User: The target is a PemK/MazF family toxin from a type II toxin-antitoxin system of Bacillaceae: MSMNSGNSLNRKKGSSLSKRESLTRARRSAKHGDFFFAKWATSDGYVRESPCLVVSNHPDPHGEIIVLKCTTQQAKTSFDAPVSCLKFPSVVRCNKIYTIERSQLAFPISASIDTNEYQDIMNKLAAALCL

The starting design is a 68-residue minibinder: QPGEVSEEELEEVGWAAAVLPDDDDERNRKLALEIIKGMSPGAKAALLEHMENLNNPFDEEEFKRVLQ

Predicted complex (target, then binder):
């Protein structure tokens, strides 16, 4: 257990608390249409981070959320939908559907999804679920 | 000040952390490295801490060179 006795508690704690409070509020407010980076444990023992798209509106701010995995890699299936609002060319893998804890969210992505692209995602998600 | 990063800088940290370990596309890797080169010292420190917390496989020599 490490003690940080040399740090200014008030300034660091205040700055850390403000940023941590903002991130906590963002995670609690996550709703369909929002992009976040999320953390994923992989079988090789690493934790990977990738963008994801929230597709649920759970009213409990501590409840789990449903996300679709995003990637900067090329589309691989007919369930992959392009998005143009992200800094890197990306696709949403609409068949990669995960229920995750909000604690798996890292940082929000400040992006506004195009309405036509969101509808395409919803159509592909429905297709992946045989709806 | 290493602890003072903007929300935009944190988003850049997220993209670098997502792209460098996993993306096979050299254009994406190059863009991520250019983003890192443009980061403030505080953002670079945040990225290093974030990458260490993820324990991701990435090219440490390339990363160290960009952080210079």

How does it sit?

Advisor: Its first helix lies across target F37 and F107, with W15 also reaching target P51, L86, K87 and F88. Its second helix gathers around target F88, while H50 and the following loop meet the target strand from Y46 to E49. Every structure and binding effect here is computed, not measured.

User: Call the best design so far the baseline. With G14A+N28R, would binding remain the same?

Advisor: No, predicted binding falls sharply. Binder G14 grazes target F37, E49 and F107, and N28 rests on target F88. The edited design has no reliable pose; either larger side chain might crowd the interface.

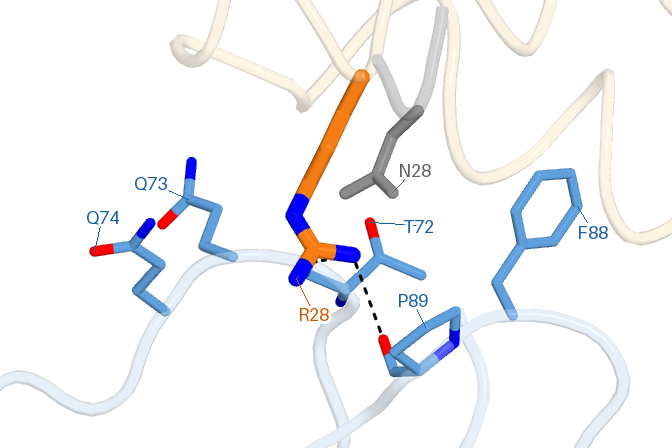
N28R near target T72 and F88, with the old side chain gray, the new orange and target residues blue. Here and below, any dashes link polar atoms that lie close in one sampled model; the discussion ignores those that don't recur across predictions.

User: Is L54I+P57I favourable or unfavourable?

Advisor: Strongly unfavourable, as modelled. Binder L54 contacts target K39, V47 and E49, and P57 lies against target Y46 and R48. No dependable pose remains, and this pair cannot separate the two loop edits.

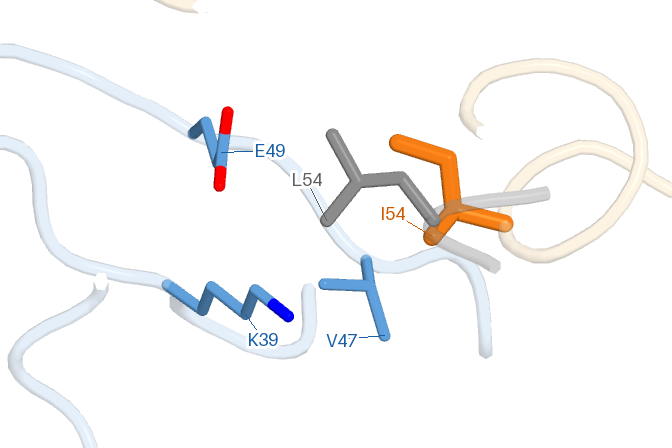
L54I beside target K39, V47 and E49.

User: What does Q1D+E11I do to binding?

Advisor: Predicted binding becomes much weaker, with no trustworthy pose. Binder Q1 has no lasting contact, whereas E11 touches target I109 and hydrogen-bonds to target S110's backbone. Isoleucine's side chain cannot make that bond, a plausible cause.

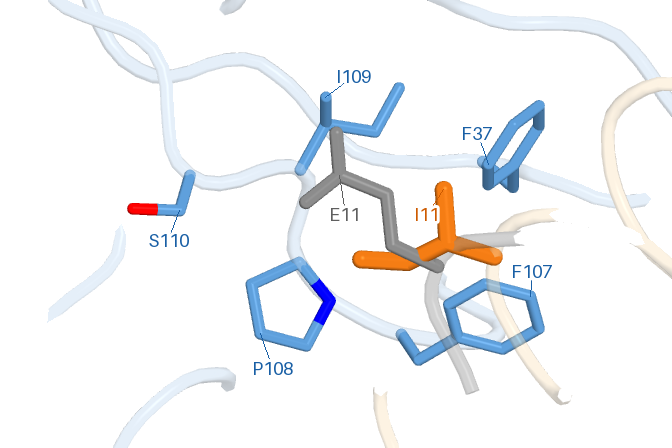
E11I beside target I109 and S110.

User: Does L54D+P57Q improve on the baseline?

Advisor: No, computed binding declines. Binder Q57 keeps contact with target Y46 and hydrogen-bonds to target R48, but D54 replaces leucine's packing with a negative charge near target E49, suggesting repulsion.

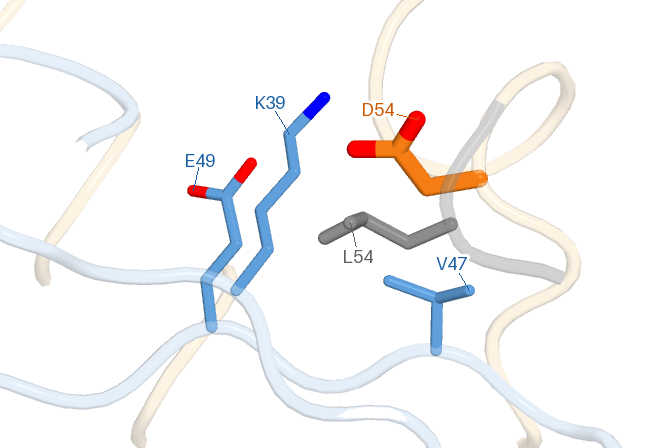
L54D with target K39, V47 and E49.

User: Categorise S6Q+W15E by its effect on affinity.

Advisor: Strongly affinity-reducing in the prediction, with no reliable pose. Binder S6 only brushes target K19, so the likelier cause is swapping W15's broad ring for a charge amid target F37, P51, L86 and F88.

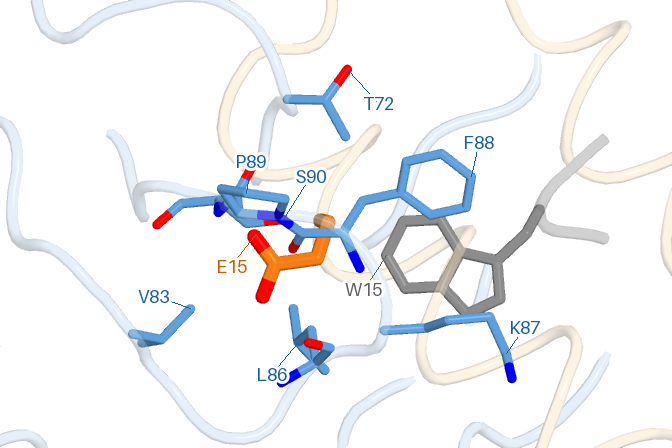
W15E laid onto the earlier design's pose, near target L86, K87 and F88.

User: Summarise the binding consequence of A18F+L31K.

Advisor: Enhanced predicted binding, so this becomes the baseline. Where binder A18 touches target F37, F18 reaches target S50, P51, T71 and T72. Binder K31 retains leucine's contact with target F88 and adds a hydrogen bond to target K87's backbone. Either gain may outweigh the lost salt bridge between binder D22 and target R48.

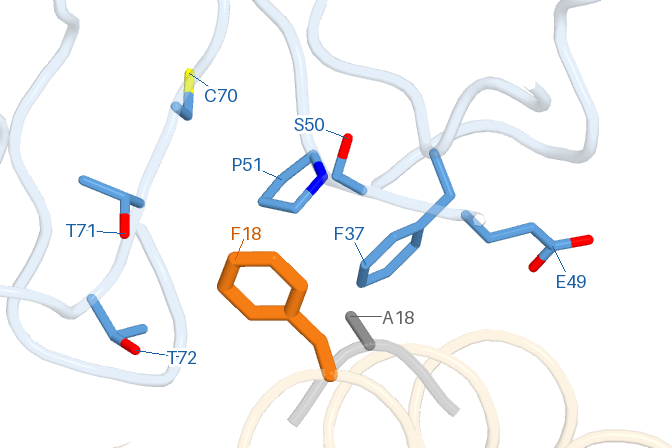
A18F among target S50, P51, T71 and T72.

User: If E7L+E12D were the only difference from that baseline, would binding stay the same?

Advisor: No, it is predicted to increase, and both edits carry forward. Binder position 7 trades a hydrogen bond with target S22 for hydrophobic contact with target L23. The shorter D12 forms a salt bridge with target K87, which E12 hardly touches. Both could contribute.

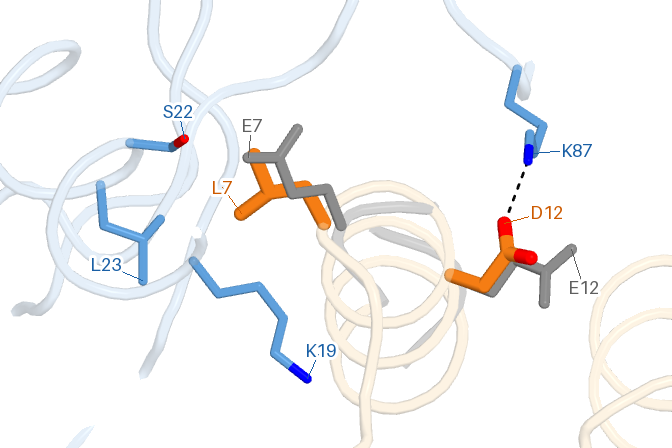
E7L+E12D with target S22, L23 and K87.

User: State whether G3D+F18W is favourable or unfavourable.

Advisor: Neither; it looks neutral in the prediction, and the baseline stays. Tryptophan meets the same target residues as phenylalanine, while binder position 3 loses only glancing contact with target S16 and K19.

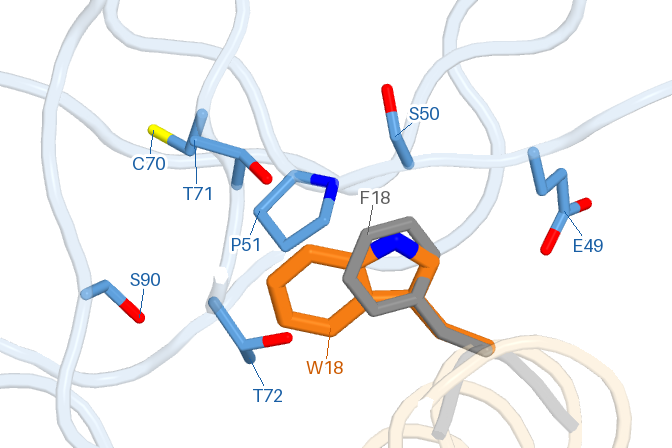
F18W among target S50, P51, T71 and T72.

User: What consequence does A32R+L54I have?

Advisor: Modelled binding becomes stronger, making this the baseline. Binder R32 only skims target F88, where alanine packs, and position 54 shifts from target V47 and E49 to target K39 and E49. These contacts hardly explain the gain, though elsewhere binder L7 picks up target S22 and P108, and binder L10 reaches target L23.

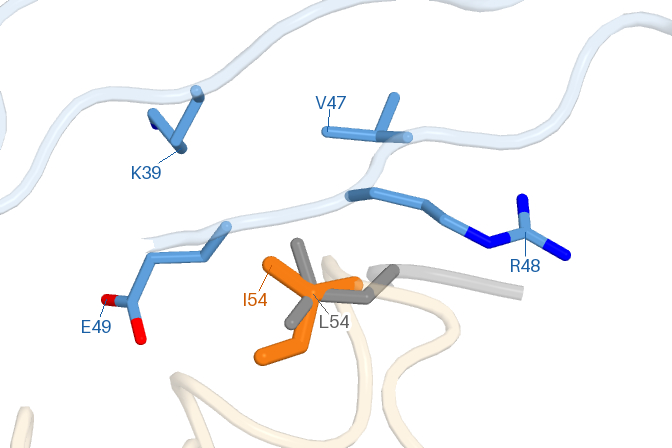
L54I near target K39, V47 and E49.

User: Compared with the baseline, does G14Y+D25P bind better?

Advisor: No, predicted binding declines. Binder position 25 has no steady contact either way. Y14 presses on target F37, E49, A106 and F107, yet binder L7 leaves target S22, L23 and P108. Bulk in place of glycine may displace the helix.

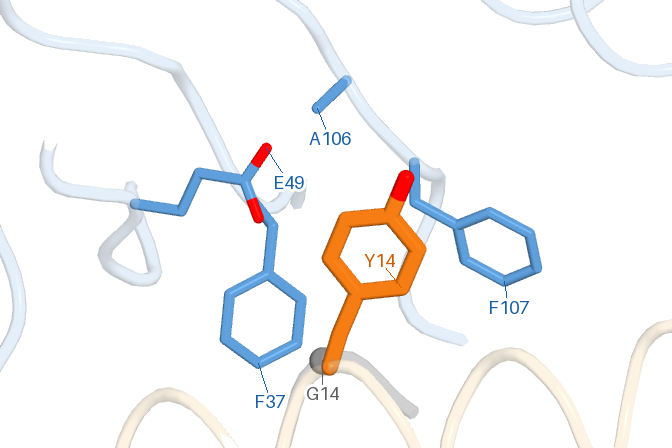
G14Y with target F37, E49, A106 and F107.

User: Is L7N+N55K affinity-enhancing, affinity-reducing or neutral?

Advisor: Affinity-reducing, as computed. Binder N7 hydrogen-bonds to target K19 but gives up leucine's packing around target L23. K55 loses asparagine's hydrogen bonds to target V47's backbone and scarcely meets target Y46. Either loss could matter.

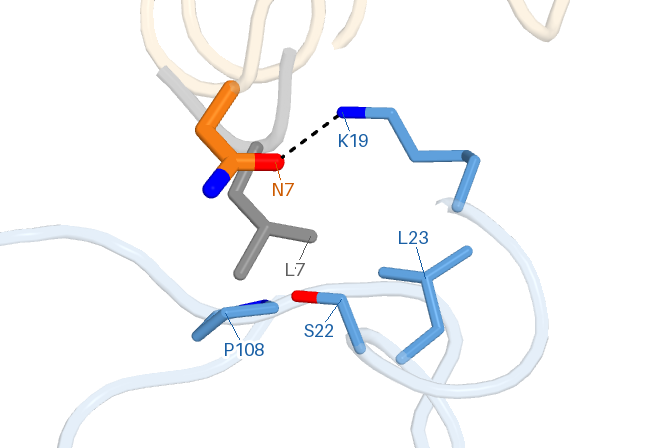
L7N near target K19, S22, L23 and P108.

User: Sum up the effect of F18W+H50N.

Advisor: Greatly reduced predicted binding. Binder W18 occupies much the same site as F18. N50 keeps a hydrogen bond to target E49 but loses histidine's packing against that residue and target F107. Since F18W looks neutral alongside G3D, H50N is the likelier cause.

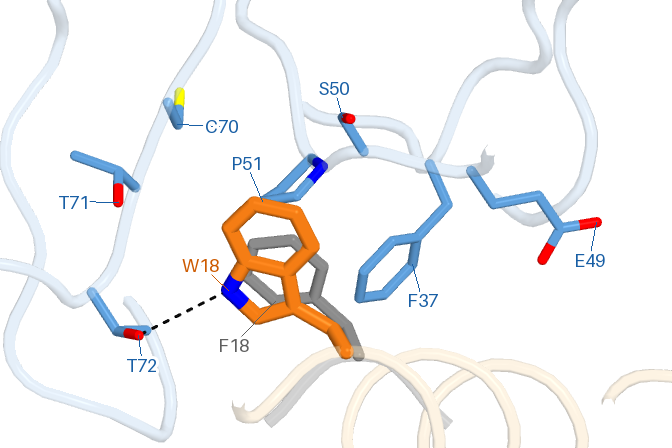
F18W beside target F37, P51, T71 and T72.

User: Would E11P+K31R leave binding unchanged?

Advisor: No, it is expected to drop steeply, with no dependable pose. In the baseline, E11 and K31 hydrogen-bond to the backbones of target S110 and K87, respectively. Proline cannot replace glutamate's bond and may distort the helix, though arginine could also contribute.

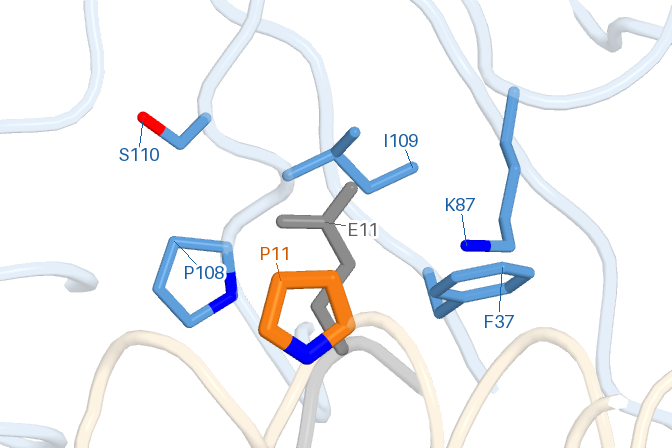
E11P near target I109 and S110.

User: Is E11R+I54L favourable or unfavourable?

Advisor: Very unfavourable in the prediction, again without a reliable pose. Binder I54 contacts target K39 and E49, but earlier baselines accommodate leucine there. Suspicion therefore falls on E11R, which removes the glutamate bonded to target S110.

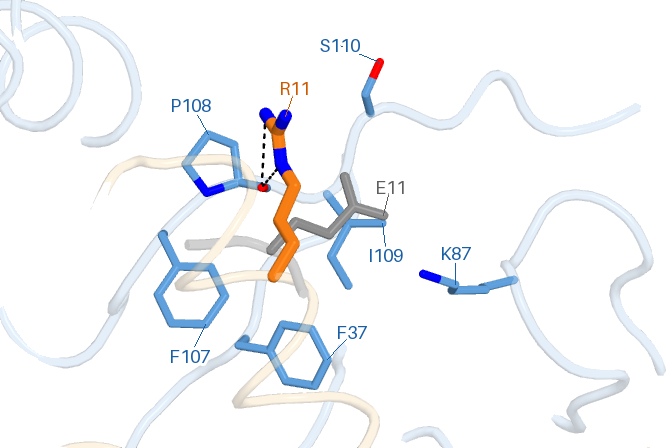
E11R with target K87, I109 and S110.

User: How does G14L+P21I affect binding?

Advisor: Predicted binding weakens. Binder L14 settles against target F37 and F107, and I21 reaches target R48, which proline does not. However, binder L7 slips from target S22, L23 and P108, as with tyrosine at 14, again suggesting too little room there.

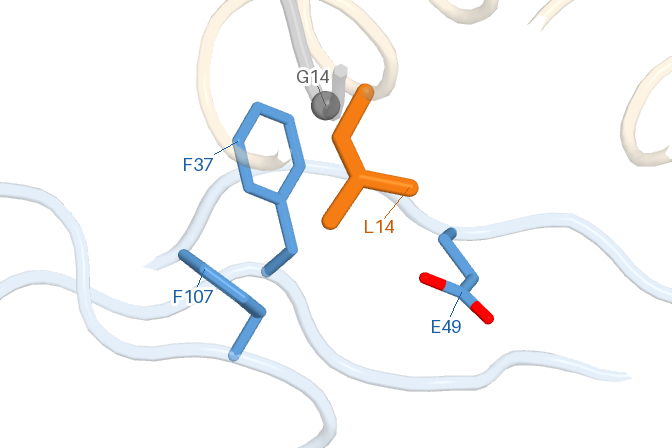
G14L beside target F37, E49 and F107.

User: Does E4M+N53R improve binding over the baseline?

Advisor: No, computed binding declines steeply. Binder position 4 gains a faint touch on target S16, and position 53 loses one on target V47, which explains little. Elsewhere, binder L7 and V13 lose packing, and binder N55 loses its backbone-to-backbone bond with target V47.

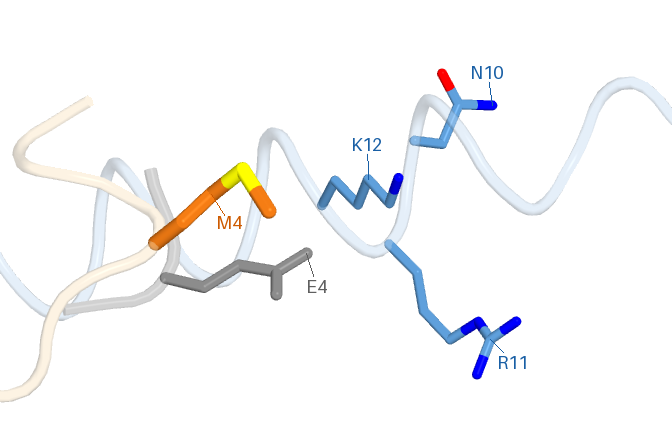
E4M near target N10, R11 and K12.

User: How would you categorise V13W+N55I?

Advisor: Strongly affinity-reducing, as modelled. Binder W13 contacts target F107 just as valine does, but I55 loses asparagine's hold on target Y46 and V47, and the pose shifts. The loosened loop or the bulkier helix could be responsible.

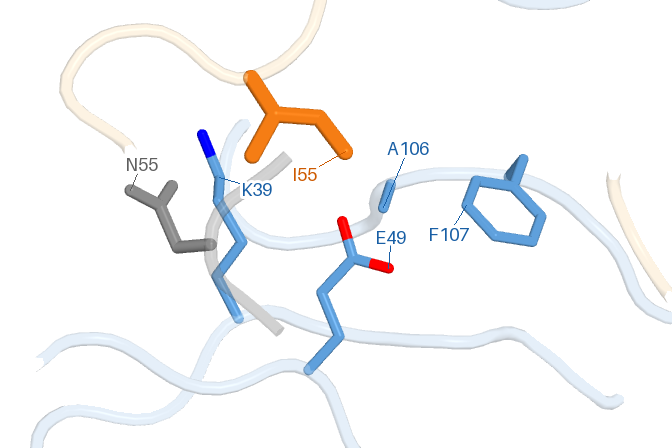
N55I with the old binder laid onto the new pose, near target K39, E49 and F107.

User: Summarise what S6T+N55G does.

Advisor: Reduced predicted binding. Binder position 6 loses only a light touch on target K19. G55 lacks asparagine's hydrogen bonds to target V47 and merely grazes target Y46, probably the costlier change.

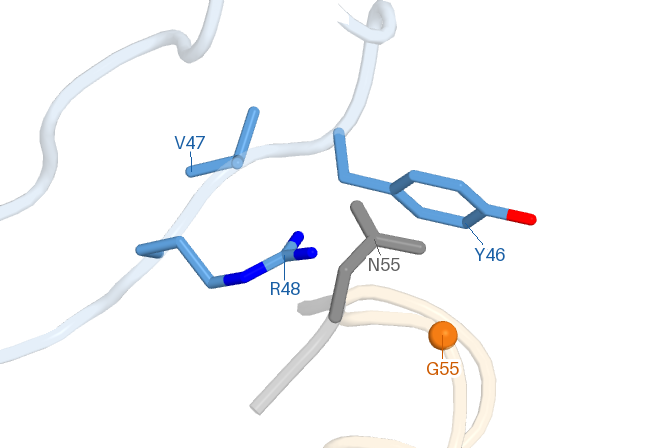
N55G beside target Y46, V47 and R48.

User: With F18G+N28D, would binding hold steady?

Advisor: No, predicted binding falls sharply. Binder G18 abandons the ring's site around target P51 and T71, position 28 leaves target F88 to skim target T72, and the pose shifts. Both losses may count.

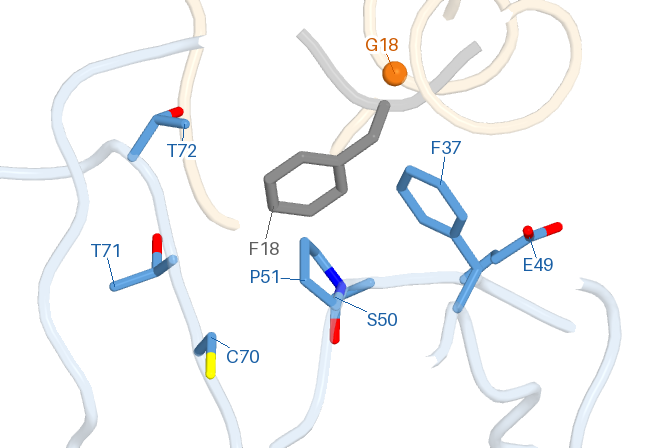
F18G among target S50, P51, T71 and T72.

User: Which design is best overall?

Advisor: The one carrying E7L+E12D+A18F+L31K+A32R+L54I, with a confidently modelled interface and far better predicted binding than the start: QPGEVSLEELEDVGWAAFVLPDDDDERNRKKRLEIIKGMSPGAKAALLEHMENINNPFDEEEFKRVLQ

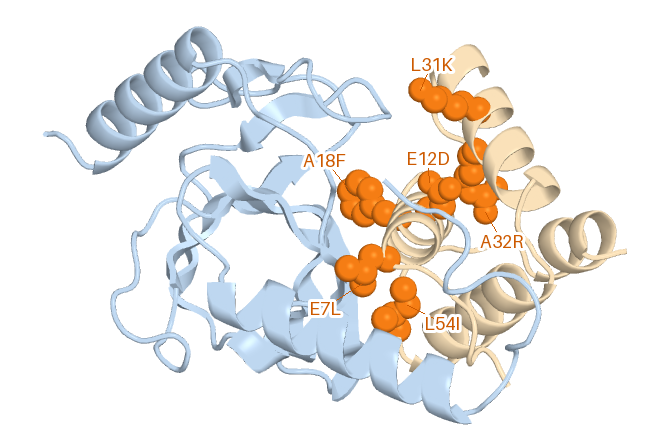
The final complex, with the target pale blue, the binder pale orange and side chains that differ from the start as orange spheres.

User: What does this target want from a binder?

Advisor: The edits come in pairs, so individual preferences are inferences. Along the first helix, the predictions favour leucine at 7 against target L23 and P108, tryptophan at 15 between target F37 and F88, and an aromatic ring at 18 by target P51 and T71. Beside these, they favour glutamate at 11 for target S110's backbone and aspartate at 12 for target K87.

Further along, they favour lysine at 31 by target K87 and F88, histidine at 50 against target E49 and F107, a branched hydrophobic side chain at 54, and asparagine at 55 bonding to target V47's backbone.

They disfavour bulk at binder position 14, a charge replacing W15, an acid at 54 near target E49, and giving up binder E11, H50, N55 or the ring at 18. Added contacts seem to help only when the rest of the interface stays largely seated.